User: The target is a PqqD family protein from Pseudomonas.

Target sequence: MSETTYHCDGRVAISVEPREMRMSHWLYAPKVVDQQRQQVLLDLSDSLWDLIATADETPDSIELMLRKYPGDRGSVMVSVGLDSGELRIGERRVDAGQLLAALDSTLN

Starting nanobody sequence: QVQLVETGGGLVQPGGSLRLSCTASGFTFRGSFMNWVRQAPGKGLEWLSGIAGYSGYPYYADSVKGRFTISRDNAKNTLYLQMNSLQPDDTAVYFCARLAIIGSVDGADYWGQGTQVTVSS

Predicted complex (target, then binder):
Amino acid sequence: MSETTYHCDGRVAISVEPREMRMSHWLYAPKVVDQQRQQVLLDLSDSLWDLIATADETPDSIELMLRKYPGDRGSVMVSVGLDSGELRIGERRVDAGQLLAALDSTLN
Amino acid sequence: QVQLVETGGGLVQPGGSLRLSCTASGFTFRGSFMNWVRQAPGKGLEWLSGIAGYSGYPYYADSVKGRFTISRDNAKNTLYLQMNSLQPDDTAVYFCARLAIIGSVDGADYWGQGTQVTVSS
């Protein structure tokens, strides 16, 4: 059952579809939509990247705290710029179509 | 406008139990990484436990694993810590916090004022 949370004064919708992995572990891979532009900014919904939490929000950005299942305690922060559509892992710019590969590369 | 208010602290005998609560306002609680941190007298901050914003997956420091249980009620914007088998060295001020790093107090951006827990015979 998908769930949606709203951020950045309602401009951003984050949808998660919970998938049961093993035992009591549920994976919440996110899809992020700019509702003002009706544009998908980020879609990890088929991946193993779990949305641990949202973090800092501004009127033009939101940070996502992600962790790949199954894994150790490490997390990765992704910044989403709303007006620009820019995705960043730390200071690294990443195209939306390459986001999953870029996230997977942080595990090395 | 962000507020985190801890309640439920008090005096308890060794081996006893307490349940702490933290009521949040001023931010979107559903989706935040919520945590408990403590500070014993004369000591630094110690991260104890965190709970993922979406899955509710719990994380624990080794020092409390098996004795403490973190939970949340998103409908009430409330974070909980069930503490069992309390010992004198669990005596501390307990803080509710929002963190951006699992297991590290350096990633905290919101803090409560804390609630005192004293374990003594």
């Amino acid at each position: 059952m998908s769930e949606t949370t709203y951020h950045c004064d309602g401009r951003v919708a984050i949808s998660v579809e919970p998938r049961e992995m093993r035992m009591s572990h549920w994976l919440y891979a996110p899809k992020v939509v700019d509702q003002q532009r009706q544009q998908v900014l980020l879609d990890l919904s088929d991946s193993l990247w779990d949305l641990i939490a949202t973090a800092d929000e501004t009127p033009d950005s939101i940070e996502l705290m992600l962790r790949k299942y199954p894994g150790d305690r490490g997390s990765v922060m992704v910044s989403v710029g709303l007006d620009s559509g820019e995705l960043r892992i730390g200071e690294r710019r990443v195209d939306a179509g390459q986001l999953l590969a870029a996230l997977d590369s942080t595990l090395n | 406008q962000v507020q985190l208010v801890e309640t439920g602290g008090g005096l308890v005998q060794p081996g006893g139990s307490l349940r702490l609560s933290c009521t949040a306002s001023g931010f979107t609680f559903r989706g935040s990484f919520m945590n408990w941190v403590r500070q014993a007298p004369g000591k630094g901050l110690e991260w104890l436990s965190g709970i993922a914003g979406y899955s509710g997956y719990p994380y624990y420091a080794d020092s409390v694993k098996g004795r403490f249980t973190i939970s949340r009620d998103n409908a009430k914007n409330t974070l909980y810590l069930q503490m069992n088998s309390l010992q004198p060295d669990d005596t501390a001020v307990y803080f509710c916090a929002r963190l951006a790093i699992i297991g590290s107090v350096d990633g905290a951006d919101y803090w409560g004022q804390g609630t005192q827990v004293t374990v003594s015979s």

Reply: All structures and binding effects discussed here are computed, not measured.

User: What does S55T+I102P do to the nanobody?

Reply: It is predicted to bind much more weakly than the start. Binder S55 originally rests against target Y28, and binder I102 against target M65. The new design cannot be placed reliably; proline may distort CDR3, but the two effects are inseparable.

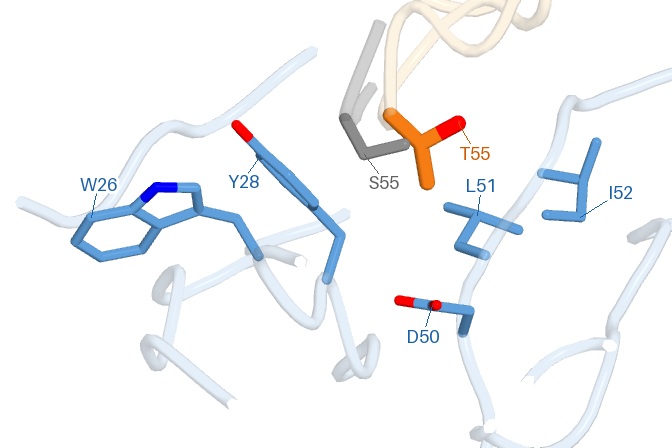
S55T near target W26, Y28 and D50, with the old side chain gray, the new one orange and target residues blue. Each close-up shows one of several predicted models, with close polar atoms joined by dashes; the description keeps to bonds found in a majority of the models.

User: What about S32I+S55E?

Reply: This design is also predicted to bind much more weakly. Binder S32, in CDR1, only grazes target A53 and T54. The new contacts are uncertain, though isoleucine could crowd that spot, and glutamate may suit target Y28 poorly.

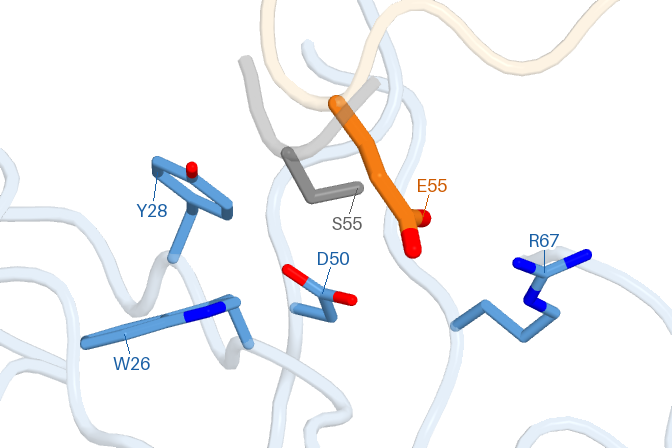
S55E with target W26, Y28, D50 and R67.

User: And R30S+I101G?

Reply: Much weaker binding is predicted, with no dependable arrangement of the complex. Serine cannot keep binder R30's salt bridge to target E3. Binder I101 hardly meets target M65, but glycine there might loosen CDR3.

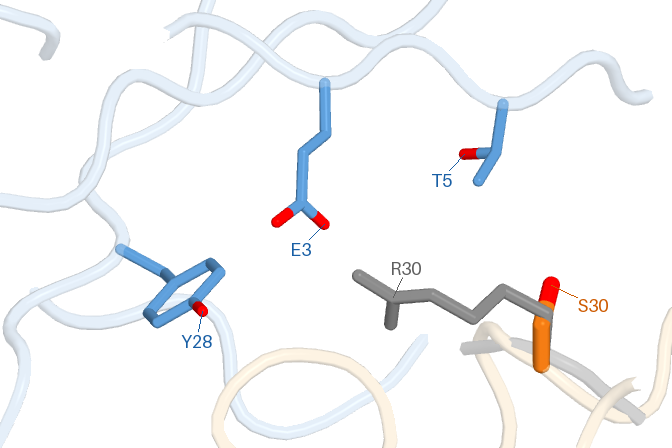
R30S with target E3, T5 and Y28.

User: How does S32R fare alone?

Reply: The design is predicted to bind far more weakly. Its contacts are unresolved, but the space beside target A53 and T54 may be too small to take arginine in place of serine.

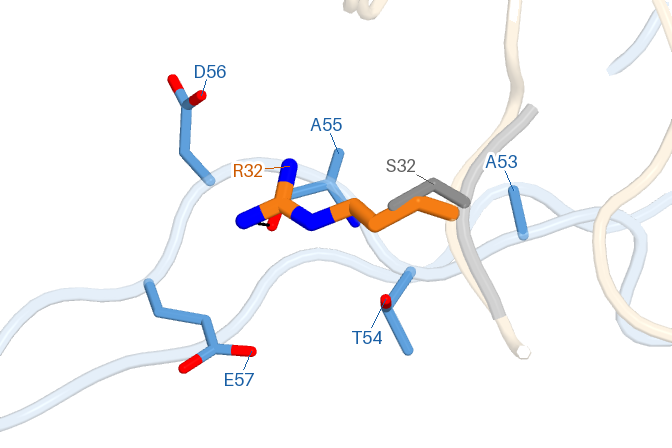
S32R beside the target stretch from A53 to E57.

User: What happens with R98Y?

Reply: Predicted binding weakens sharply. Binder R98, in CDR3, lightly brushes target A55 and D56, and tyrosine leaves no trustworthy model. Losing a positive charge near that aspartate may matter, though such faint contacts explain little.

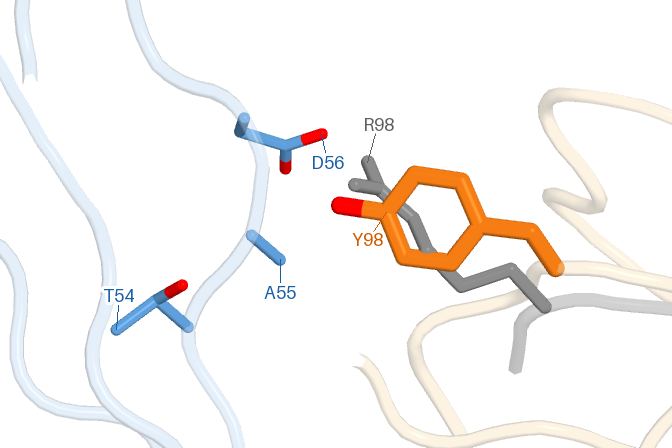
R98Y with target T54, A55 and D56.

User: What about G31Y+Y54M?

Reply: It is predicted to bind much more weakly, and its placement is unclear. At the start, binder G31 makes a backbone hydrogen bond with target T54, while binder Y54, in CDR2, hydrogen-bonds to target T5 and nestles among T5, V16, Y28, L51 and A53. Either added bulk or the loss of that ring could be responsible.

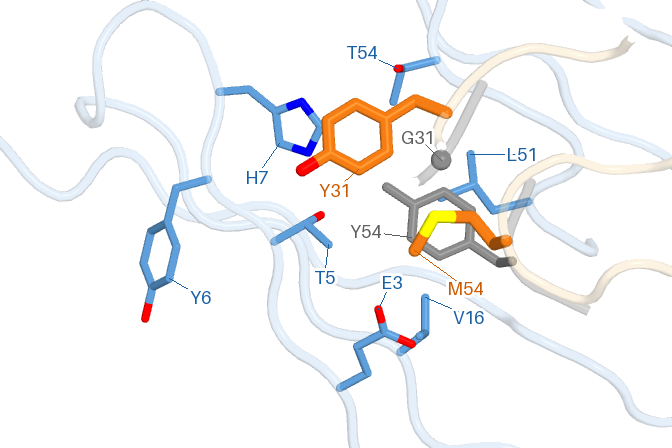
G31Y+Y54M with target T5, H7, L51 and T54.

User: And Y54Q+I101V?

Reply: Again the nanobody is predicted to bind far more weakly, leaving no contacts to trust. Polar glutamine probably replaces binder Y54's broad aromatic packing poorly, although the change at binder I101 could contribute.

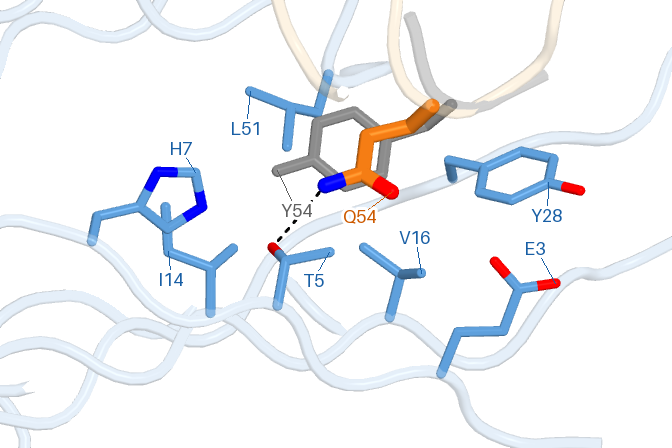
Y54Q with target T5, V16, Y28 and L51.

User: What does A52R+R98T do?

Reply: Binding is expected to be much weaker, and the complex is poorly defined. Binder A52 sits against target I52, where a long, charged arginine may not fit. The design also removes binder R98, so the cause is ambiguous.

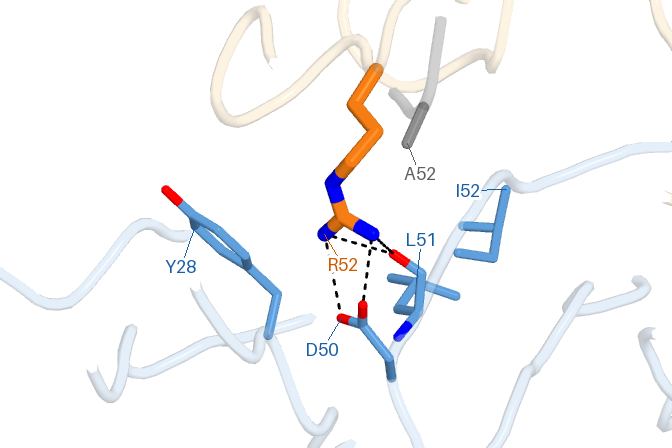
A52R with target Y28, D50, L51 and I52.

User: How about F33L+I102V?

Reply: This design is predicted to bind much more weakly. Binder F33 covers target I52 and M65, and binder I102 also meets that methionine. Both replacements are hydrophobic but smaller and may underfill the patch, though no reliable structure shows this.

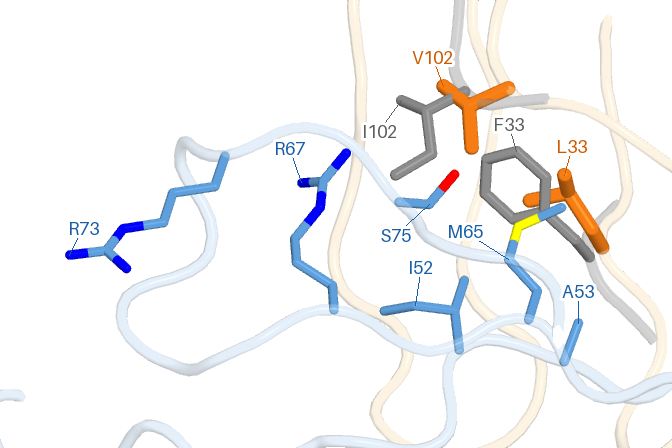
F33L+I102V with target I52, M65, R67 and S75.

User: And S32G+S55V?

Reply: It is predicted to bind more weakly, so the start remains the best design so far. Binder G32 still grazes target A53 and T54, and binder V55 still meets target Y28. Elsewhere, binder T28 gains contacts with target Y6 and H7, and binder Y54 a hydrogen bond to target H7. However, binder F33, Y54 and Y57 lose their packing against target I52, V16 and H25, respectively, which may outweigh those gains.

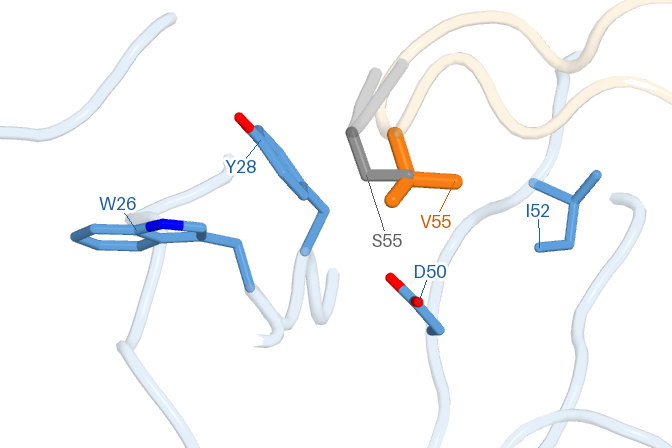
S55V with target W26, Y28, D50 and I52.

User: What happens with G53A+Y54F?

Reply: The design is predicted to bind more tightly and becomes the best design so far. Binder A53 keeps glycine's backbone hydrogen bond with target I52 and adds packing against target A53. Binder F54 loses the hydrogen bond to target T5 and some packing, but stays against target Y28 and L51. Alanine's methyl may fill a small gap, though neither substitution can be credited alone.

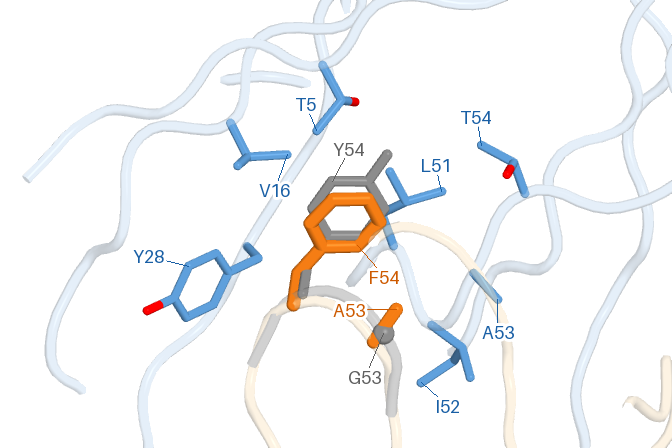
G53A+Y54F with target T5, Y28, L51, I52 and A53.

User: Keeping those, what does R30H do?

Reply: Weaker binding is predicted, so binder R30 stays. Histidine leans on target T5 but gives up the salt bridge to target E3, probably because it is shorter and mostly uncharged.

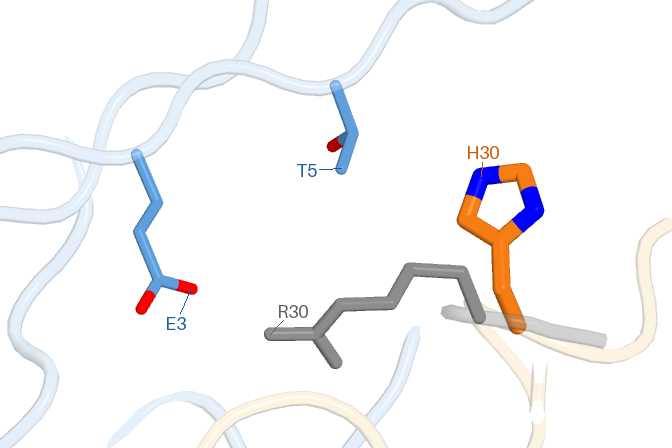
R30H with target E3 and T5.

User: What about A53I+Y59Q?

Reply: It is predicted to bind far more weakly than the best design so far, with no credible placement. Isoleucine may overfill the space that binder A53 occupies, while glutamine removes the ring of binder Y59, which lies against target R67 and hydrogen-bonds to it.

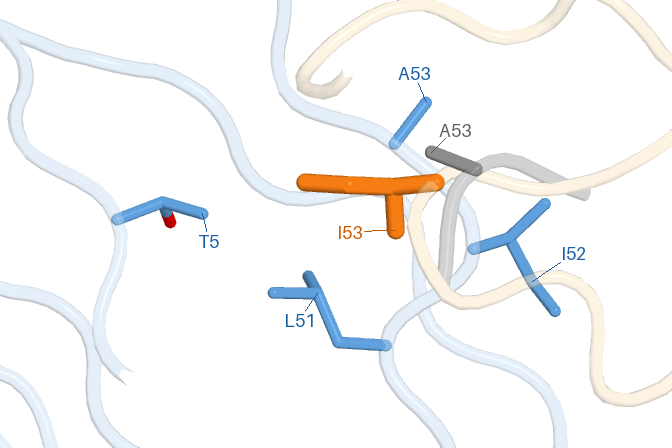
A53I with target T5, L51, I52 and A53.

User: And G31H?

Reply: This design is predicted to bind much more tightly, and the substitution is kept. Binder H31 retains the backbone-to-backbone hydrogen bond with target T54, adds hydrogen bonds to target H7 and E57, and presses against that H7. Histidine can both donate and accept hydrogen bonds, which plausibly suits this polar site. Meanwhile, binder F54 gains packing against target T5, H7 and T54, and binder R30 loses its salt bridge to target E3.

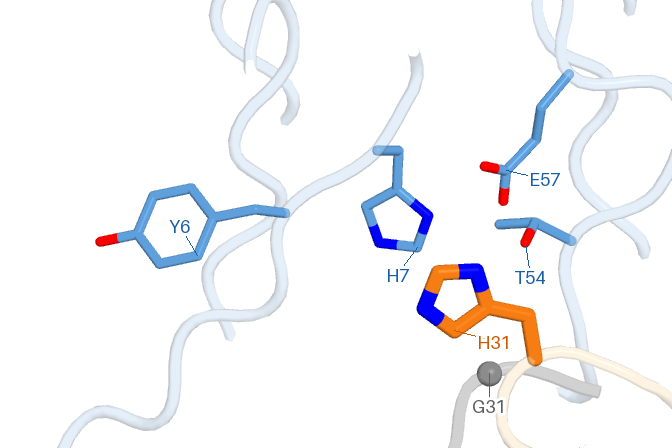
G31H with target Y6, H7, T54 and E57.

User: From there, what does F54Y+I102P do?

Reply: Predicted binding is much weaker, and neither substitution is kept. Beforehand, binder F54 fits among target T5, H7, Y28, L51, A53 and T54, and binder I102 meets target I52 and R67; afterward, the contacts are uncertain. Both designs containing I102P fare badly, which casts suspicion on proline, but the restored hydroxyl could also interfere.

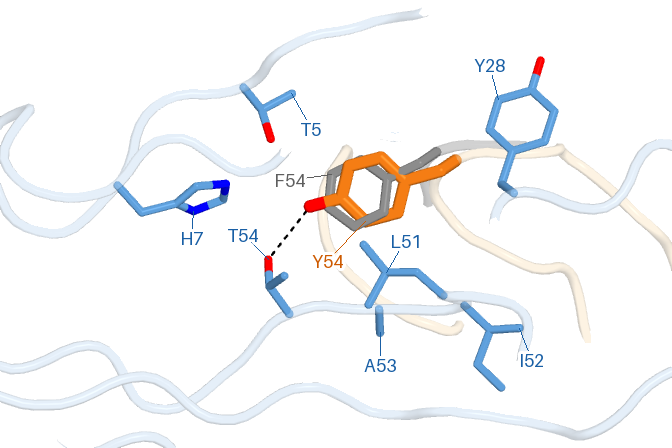
F54Y with target T5, H7, Y28 and L51.

User: How about R30S+A100L?

Reply: It is predicted to bind more tightly than the best design so far, and both substitutions are kept. Binder A100 has a backbone hydrogen bond to target S75, whereas L100 lies against target M77, a plausible hydrophobic match. Neither arginine nor serine at binder position 30 holds a lasting contact here. R30S may cost less now that the salt bridge is already gone, but its effect is not isolated.

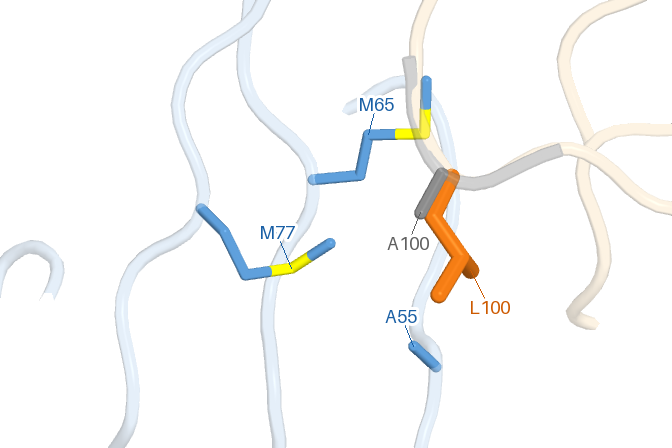
A100L with target A55, M65 and M77.

User: Which design is best overall?

Reply: The one carrying R30S+G31H+G53A+Y54F+A100L, which is predicted to bind much more tightly than the start, with a confidently modelled interface.

Its sequence: QVQLVETGGGLVQPGGSLRLSCTASGFTFSHSFMNWVRQAPGKGLEWLSGIAAFSGYPYYADSVKGRFTISRDNAKNTLYLQMNSLQPDDTAVYFCARLLIIGSVDGADYWGQGTQVTVSS

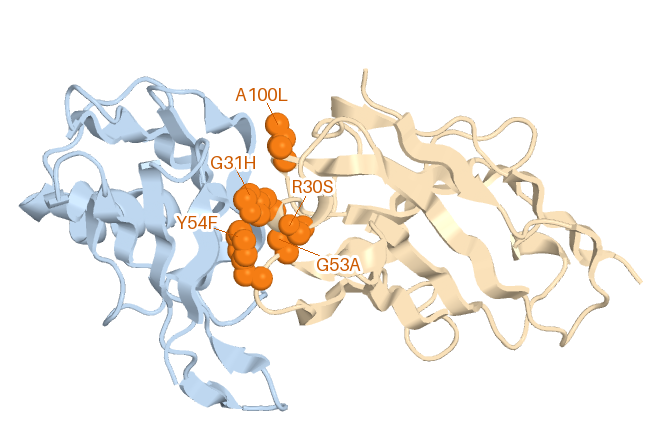
The final complex, with the target pale blue, the binder pale orange and side chains that differ from the start as orange spheres.

User: What does this target want from a binder?

Reply: The predictions favor backbone hydrogen bonds from binder positions 31 and 53 to the target strand at T54 and I52. Histidine at binder 31, reaching target H7 and E57, is the clearest single gain. In CDR2, they favor small alanines at 52 and 53 and phenylalanine at 54, against target Y28, L51 and their neighbors. Binder S55, Y57 and Y59 meet target Y28, H25 and R67, respectively, while hydrophobic binder F33, L100 and I102 cover the target surface around I52, M65 and M77.

On the binder, the predictions disfavor arginine at 32, tyrosine at 98, and histidine at 30 while arginine there still reaches target E3. Less certainly, since these come from paired substitutions, they argue against bulky residues at 52 or 53, nonaromatic ones at 33, 54 or 59, and proline at 102.